How does a protein grip a surface crowded with negative charge? On this Toprim domain-containing protein from Candidatus Altarchaeota, aspartates and glutamates surround a small nonpolar patch, and water competes for every charged group. All structures and binding effects described here are computed rather than measured.

The target sequence: MGAMKDKQDILEEFLESLDCPIIVEGRRDAEALMKLDVDEGDIVVLNKGQSLLETVEALQDCSEVIILTDMDRAGKVLRKKLLKMMGAYGIHEKRRPRELFSQLRLSHVEGL

The starting binder, a 79-residue minibinder: NLEKEAKRRLKKLFKEFMRISIGNPDEREVRRYFRKMRDIMRFLGEETRSRLIGRFKWRMRQAGFSERLIEDFERIVSQ

In silico complex, binder last:
Amino acid sequence: MGAMKDKQDILEEFLESLDCPIIVEGRRDAEALMKLDVDEGDIVVLNKGQSLLETVEALQDCSEVIILTDMDRAGKVLRKKLLKMMGAYGIHEKRRPRELFSQLRLSHVEGL
Amino acid sequence: NLEKEAKRRLKKLFKEFMRISIGNPDEREVRRYFRKMRDIMRFLGEETRSRLIGRFKWRMRQAGFSERLIEDFERIVSQ
């Protein structure tokens, strides 16, 4: 009992950890988060008319940002690029949400 | 727990402020919201307060709020 963390506990911790802006790769990712009642206003969808640098510049008021790009090779490359640009503005990654997100994806939590 | 409840109340209050801002509220009403948020933030750790202030400023800027109002927000909630 104490050694096991069920998927509902992981989901609750994940949602409670979302206290700064959340970068996602695409609209499907944003829609999945919104189905879990994450405020659309907190979600930053990469790409689509703005460069990565412009995206990061818009976030310079924030000390921390969450990166929920995919765990595949392309998503990890995007994360590395974002981290480098974020470093120039003193923006740090809040890592815990991505760790929990990875667990939720592997457990096939509905909507993710 | 007290910090979890404070975060929930703060996010709800910020959403209410964002909604009423469409109606062009007077300066007294705006400052009243900011003071309420300040009082709730006292139940949060310093790192959590900093993260939420940055998030709220970012939300306000994306919604087109003036820089002056965003500065007033930060000044008041940080008291």

The binder's third helix makes most of the initial contacts. Each variant is compared with the baseline, the best design so far.

Do K7→R and R61→A together damage binding? They do; predicted binding suffers. Binder K7, in helix 1, only grazes target E16, whereas R61, in helix 3, forms a salt bridge with target D61. Alanine cannot keep that bridge, a plausible cost, but the variant has no reliable pose and neither substitution is isolated.

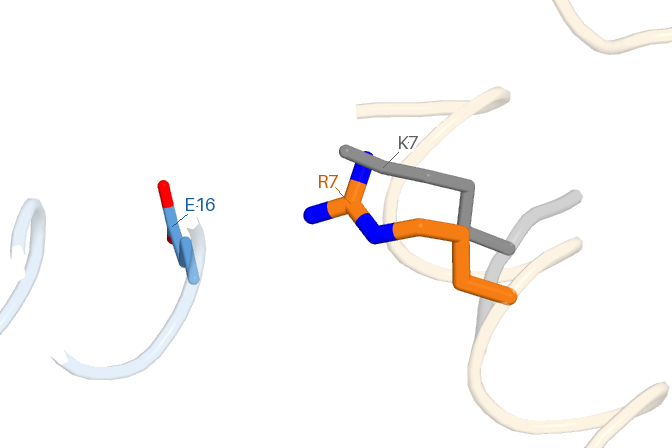
K7→R near target E16, with the old side chain gray, the new one orange and target residues blue. Only one of the repeated predictions is pictured each time, with dashes for its possible hydrogen bonds; the text follows the consensus of the predictions, so the two can differ.

Would S50→E be expected to raise or lower binding? Neither; it would likely leave it unchanged. This helix 3 serine only brushes target S63, so perhaps little is at stake, though the glutamate variant's placement is uncertain.

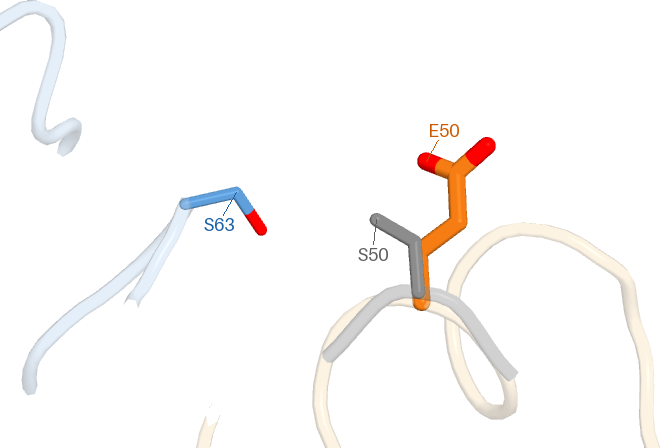
S50→E near target S63.

Should L52→V with R59→M be considered a downgrade? Yes, a predicted downgrade. In helix 3, L52 rests against target D19, while R59 bridges target D39 and D42 and lies against G41. Valine is shorter and methionine uncharged, so either could contribute; no dependable pose emerges.

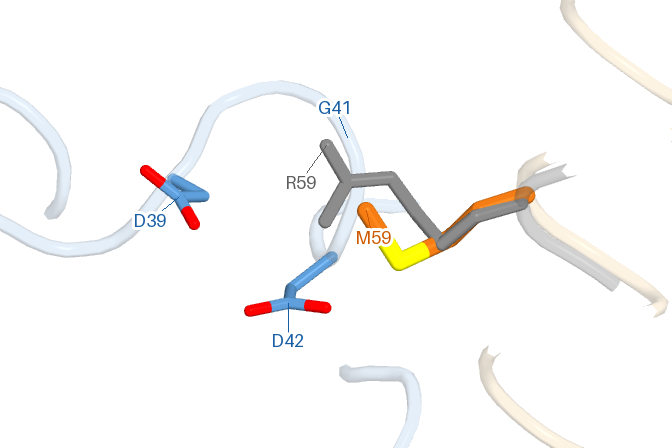
R59→M with target D39, G41 and D42.

Does R59→P impair binding? Yes, modelled binding is impaired, and the pose is unresolved. Proline removes the charge that pairs with both target aspartates, and may also distort the helix.

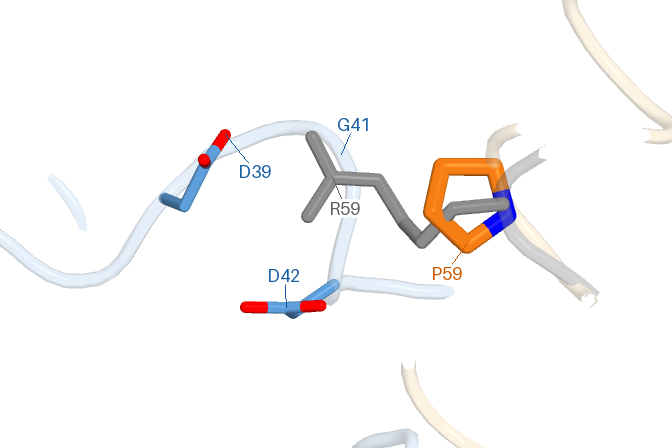
R59→P, laid onto the earlier pose, with target D39, G41 and D42.

Does R59→M alone damage binding? It does; computed binding suffers, again without a trustworthy pose. Methionine is long and suits helices, which suggests that the missing positive charge is what matters.

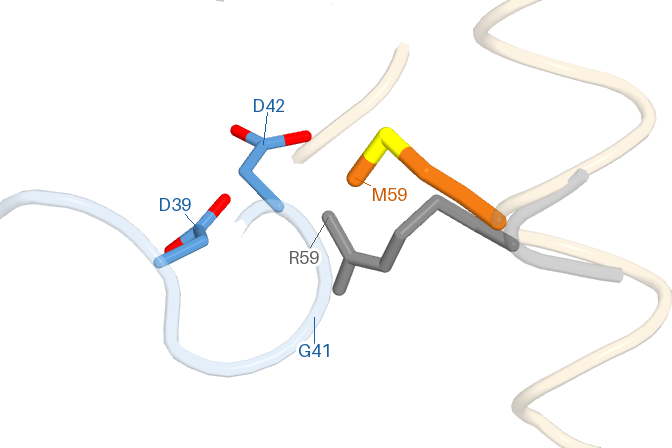
R59→M beside target D39, G41 and D42.

Would E47→K be expected to raise or lower binding? Raise it, most likely, and K47 is carried forward. Neither side chain at this helix 3 position touches the target steadily, although binder R51 gains packing against target K94. Reversing a negative charge near an acidic surface may help at a distance.

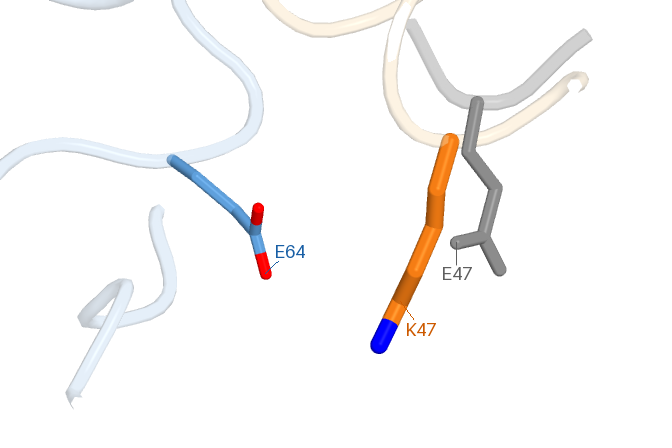
E47→K near target E64.

Is R61→E a downgrade from the new baseline? Yes, a large predicted one, with no settled pose. A carboxylate replaces the arginine that pairs with target D61, presumably turning attraction into repulsion.

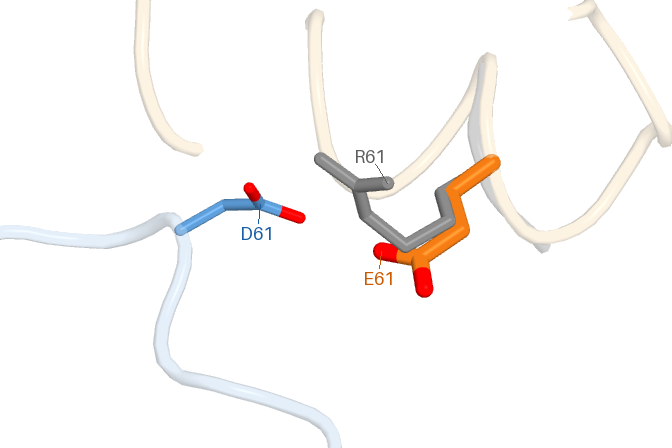
R61→E, laid onto the earlier pose, with target D61.

Does S50→A with R59→K impair binding? Yes, predicted binding falls steeply. Binder S50 now hydrogen-bonds to target S63, which alanine's side chain cannot do. Lysine retains the charge that R59 offers target D39 and D42, but with different geometry. Without a credible pose, we cannot divide the blame.

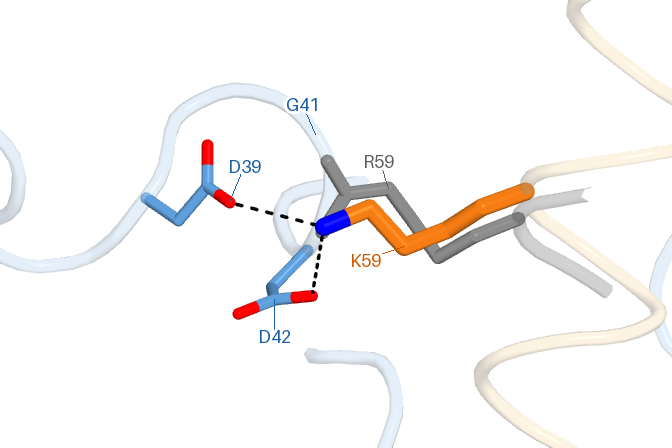
R59→K with target D39, G41 and D42.

Do R51→H and R59→Q damage binding? They do; modelled binding suffers badly, and the pose is uncertain. R51, in helix 3, bridges target D19 and E64, while R59 bridges D39 and D42. Both replacements are largely neutral, so salt bridges at two separate sites are probably forfeited together.

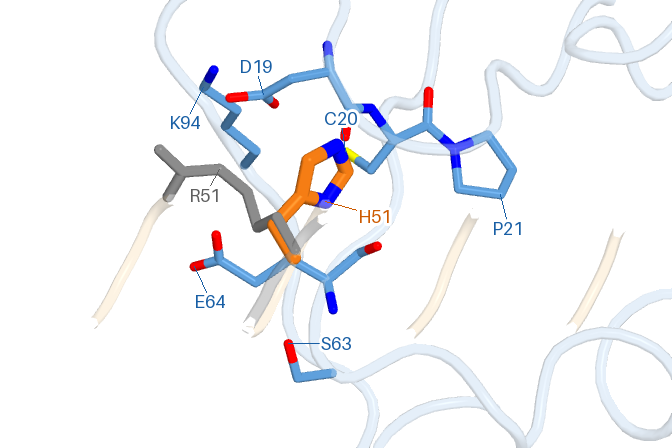
R51→H, laid onto the earlier pose, with target D19, C20, P21, S63, E64 and K94.

Would W58→F be expected to raise or lower binding? Raise it, most likely, and F58 joins the baseline. This helix 3 tryptophan covers target P21, G41, D42, V44, L59 and C62, and hydrogen-bonds to the backbone of A58. Phenylalanine gives up that bond and touches only target P21, V44, A58 and L59. Meanwhile binder K7 and K57 gain salt bridges to target D19 and D61, and the S50 contact with target S63 includes a backbone hydrogen bond. The smaller ring may seat the binder better on the nonpolar patch.

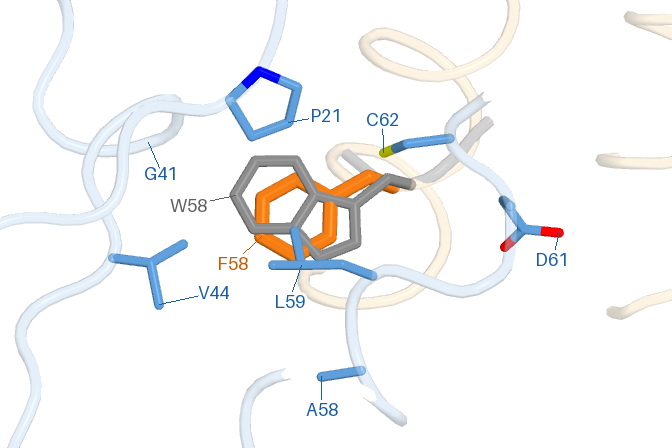
W58→F with target P21, G41, V44, A58, L59, D61 and C62.

Is the variant with K4→L, R32→E and L52→Y a downgrade? No, a predicted upgrade, and all three are kept. In helix 1, L4 only skims target E16, against which lysine packs. Position 32, in helix 2, makes no steady contact either way, and Y52 rests on target D19 as leucine does. Binder K7 loses its new bridge and S50 its backbone bond, so the contacts do not explain the gain.

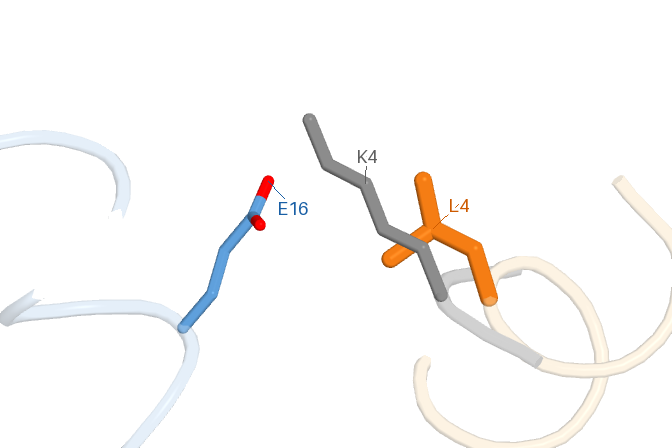
K4→L near target E16.

Does T48→I with F58→L impair binding? Yes, computed binding drops sharply, leaving no reliable pose. Binder T48, in helix 3, scarcely reaches target D19, while F58 covers the nonpolar patch. Leucine may fill that patch poorly, though isoleucine's effect is not separated out.

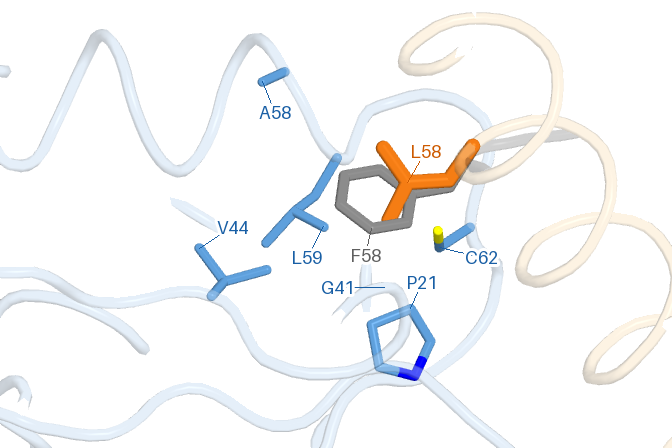
F58→L with target P21, G41, V44, A58, L59 and C62.

Do L4→R and R55→K damage binding? They don't; predicted binding improves, and both enter the baseline. R4 turns a glancing contact with target E16 into packing and a salt bridge. In helix 3, K55 keeps arginine's bridge to target D42 and its packing on C20 and P21, and adds packing on D19 and D42. Either could account for the gain.

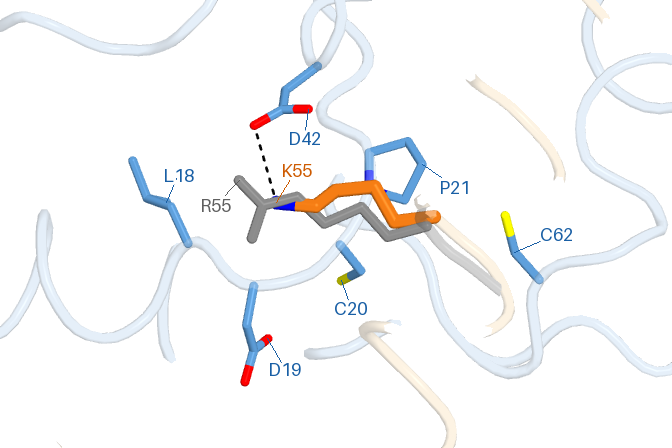
R55→K with target L18, D19, C20, P21, D42 and C62.

Would R4→S, F58→W and R59→E together be expected to raise or lower binding? Lower it considerably, most likely, and no firm pose is found. Serine cannot form the salt bridge to target E16, tryptophan restores the ring that fared less well earlier, and glutamate would face target D39 and D42 with like charge. All three are plausible liabilities.

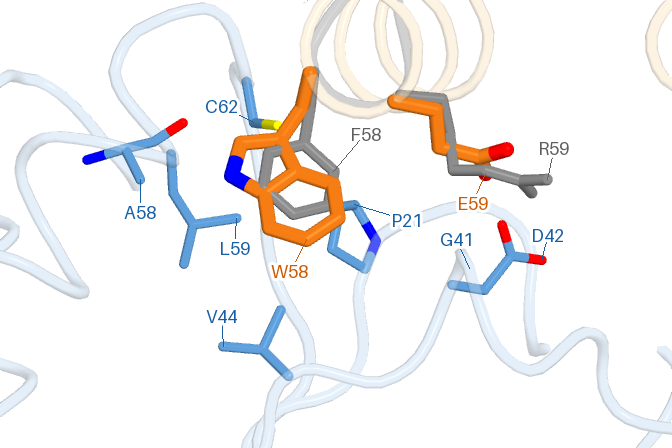
F58→W and R59→E, laid onto the earlier pose, with target P21, G41, D42, V44, A58, L59 and C62.

Should K15→R with R51→Q count as a downgrade? No, essentially a lateral move in the prediction, so the baseline stands. In helix 1, R15 bridges target D39, which lysine hardly reaches. Q51 exchanges salt bridges to target D19 and E64 for packing on D19 and a hydrogen bond to E64. Binder K7 and K47 pick up bridges to those two acids, while S50 loses its hydrogen bond. Gains and losses may simply cancel.

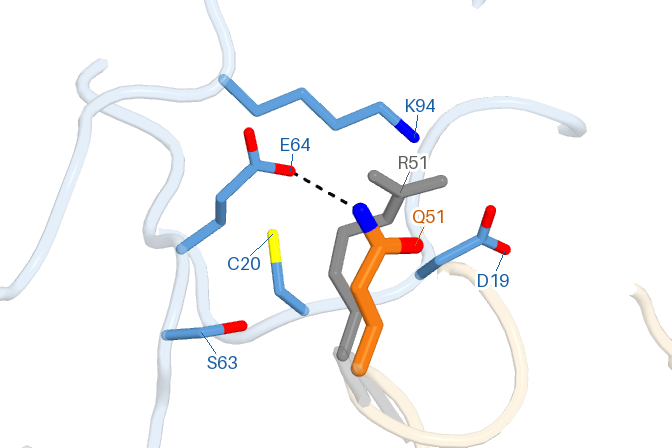
R51→Q with target D19, C20, S63, E64 and K94.

Does K55→F impair binding? Yes, modelled binding is impaired. Phenylalanine packs against the same target residues, D19, C20, P21 and D42, but cannot form the salt bridge to D42. Binder F58 gains contact with target C62, and S50 loses its bond to S63. Packing apparently cannot replace the charge here.

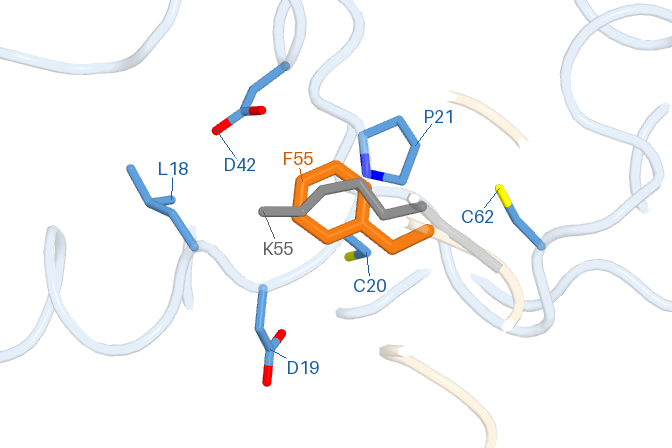
K55→F with target L18, D19, C20, P21, D42 and C62.

Do T48→E, K55→R and V77→L damage binding? They do; predicted binding suffers greatly. E48 loses threonine's faint contact with target D19 and may be repelled by it. R55 keeps the bridge to target D42 but loses packing on D19. Position 77, in helix 4, makes no steady contact before or after. These small contact changes hardly explain so large a drop.

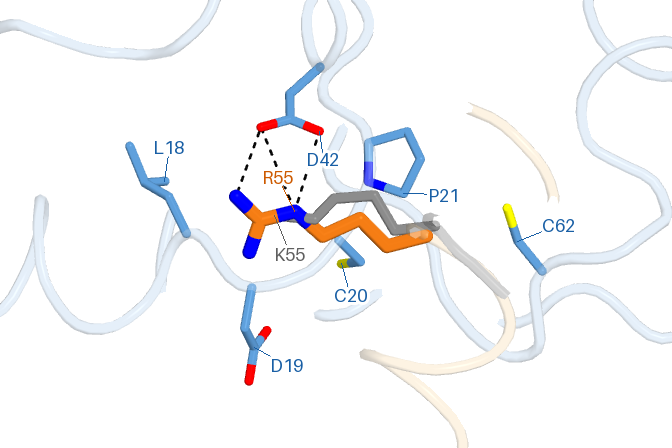
K55→R with target L18, D19, C20, P21, D42 and C62.

Would R59→K alone be expected to raise or lower binding? Neither; it would likely leave it unchanged, and R59 stays. Lysine preserves both bridges to target D39 and D42 and the packing on G41. The earlier loss with S50→A may therefore reflect the alanine, the combination or the different baseline.

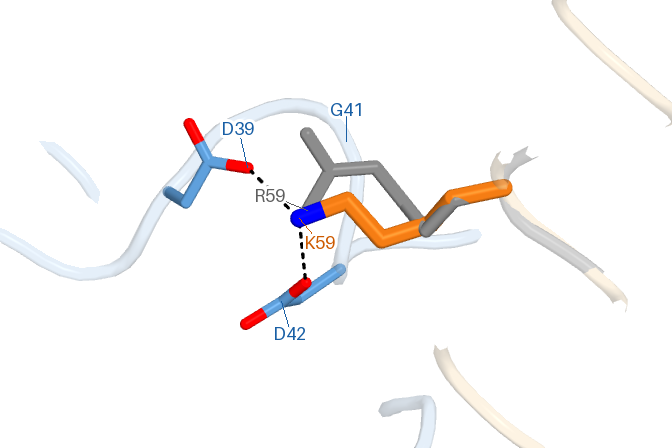
R59→K beside target D39, G41 and D42.

The best design overall carries K4→R, R32→E, E47→K, L52→Y, R55→K and W58→F. It is predicted to bind far better than the start, with a confidently modelled interface.

Its sequence: NLEREAKRRLKKLFKEFMRISIGNPDEREVREYFRKMRDIMRFLGEKTRSRYIGKFKFRMRQAGFSERLIEDFERIVSQ

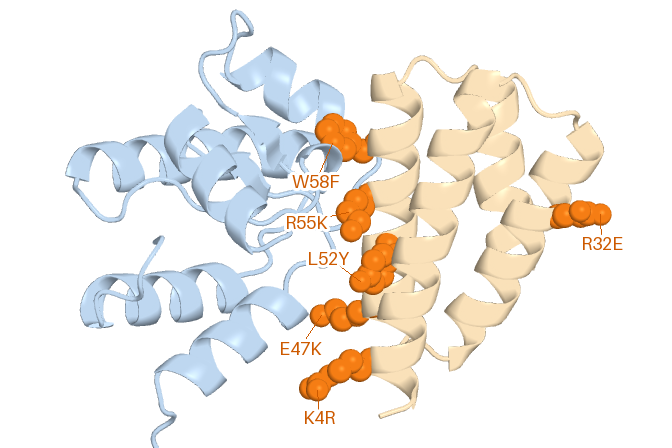
The final complex, with the target pale blue, the binder pale orange and side chains that differ from the start as orange spheres.

What does this target want? The predictions favor an aromatic anchor surrounded by positive charge. At binder position 58, phenylalanine suits the patch of target P21, V44, A58 and L59 better than tryptophan does. Position 59 needs arginine or lysine for target D39 and D42, position 55 a positive side chain for D42, and position 61 one for D61, which binder K57 also engages.

Binder R51 pairs with target D19 and E64, though glutamine is tolerated there alongside R15. Around the edge, binder R4 and K7 meet target E16, Y52 rests on D19, S50 hydrogen-bonds to S63, and lysine is preferred to glutamate at 47. The predictions argue against stripping the charge from 55 or 59, putting proline in this helix, and pointing acidic side chains at the target's aspartates.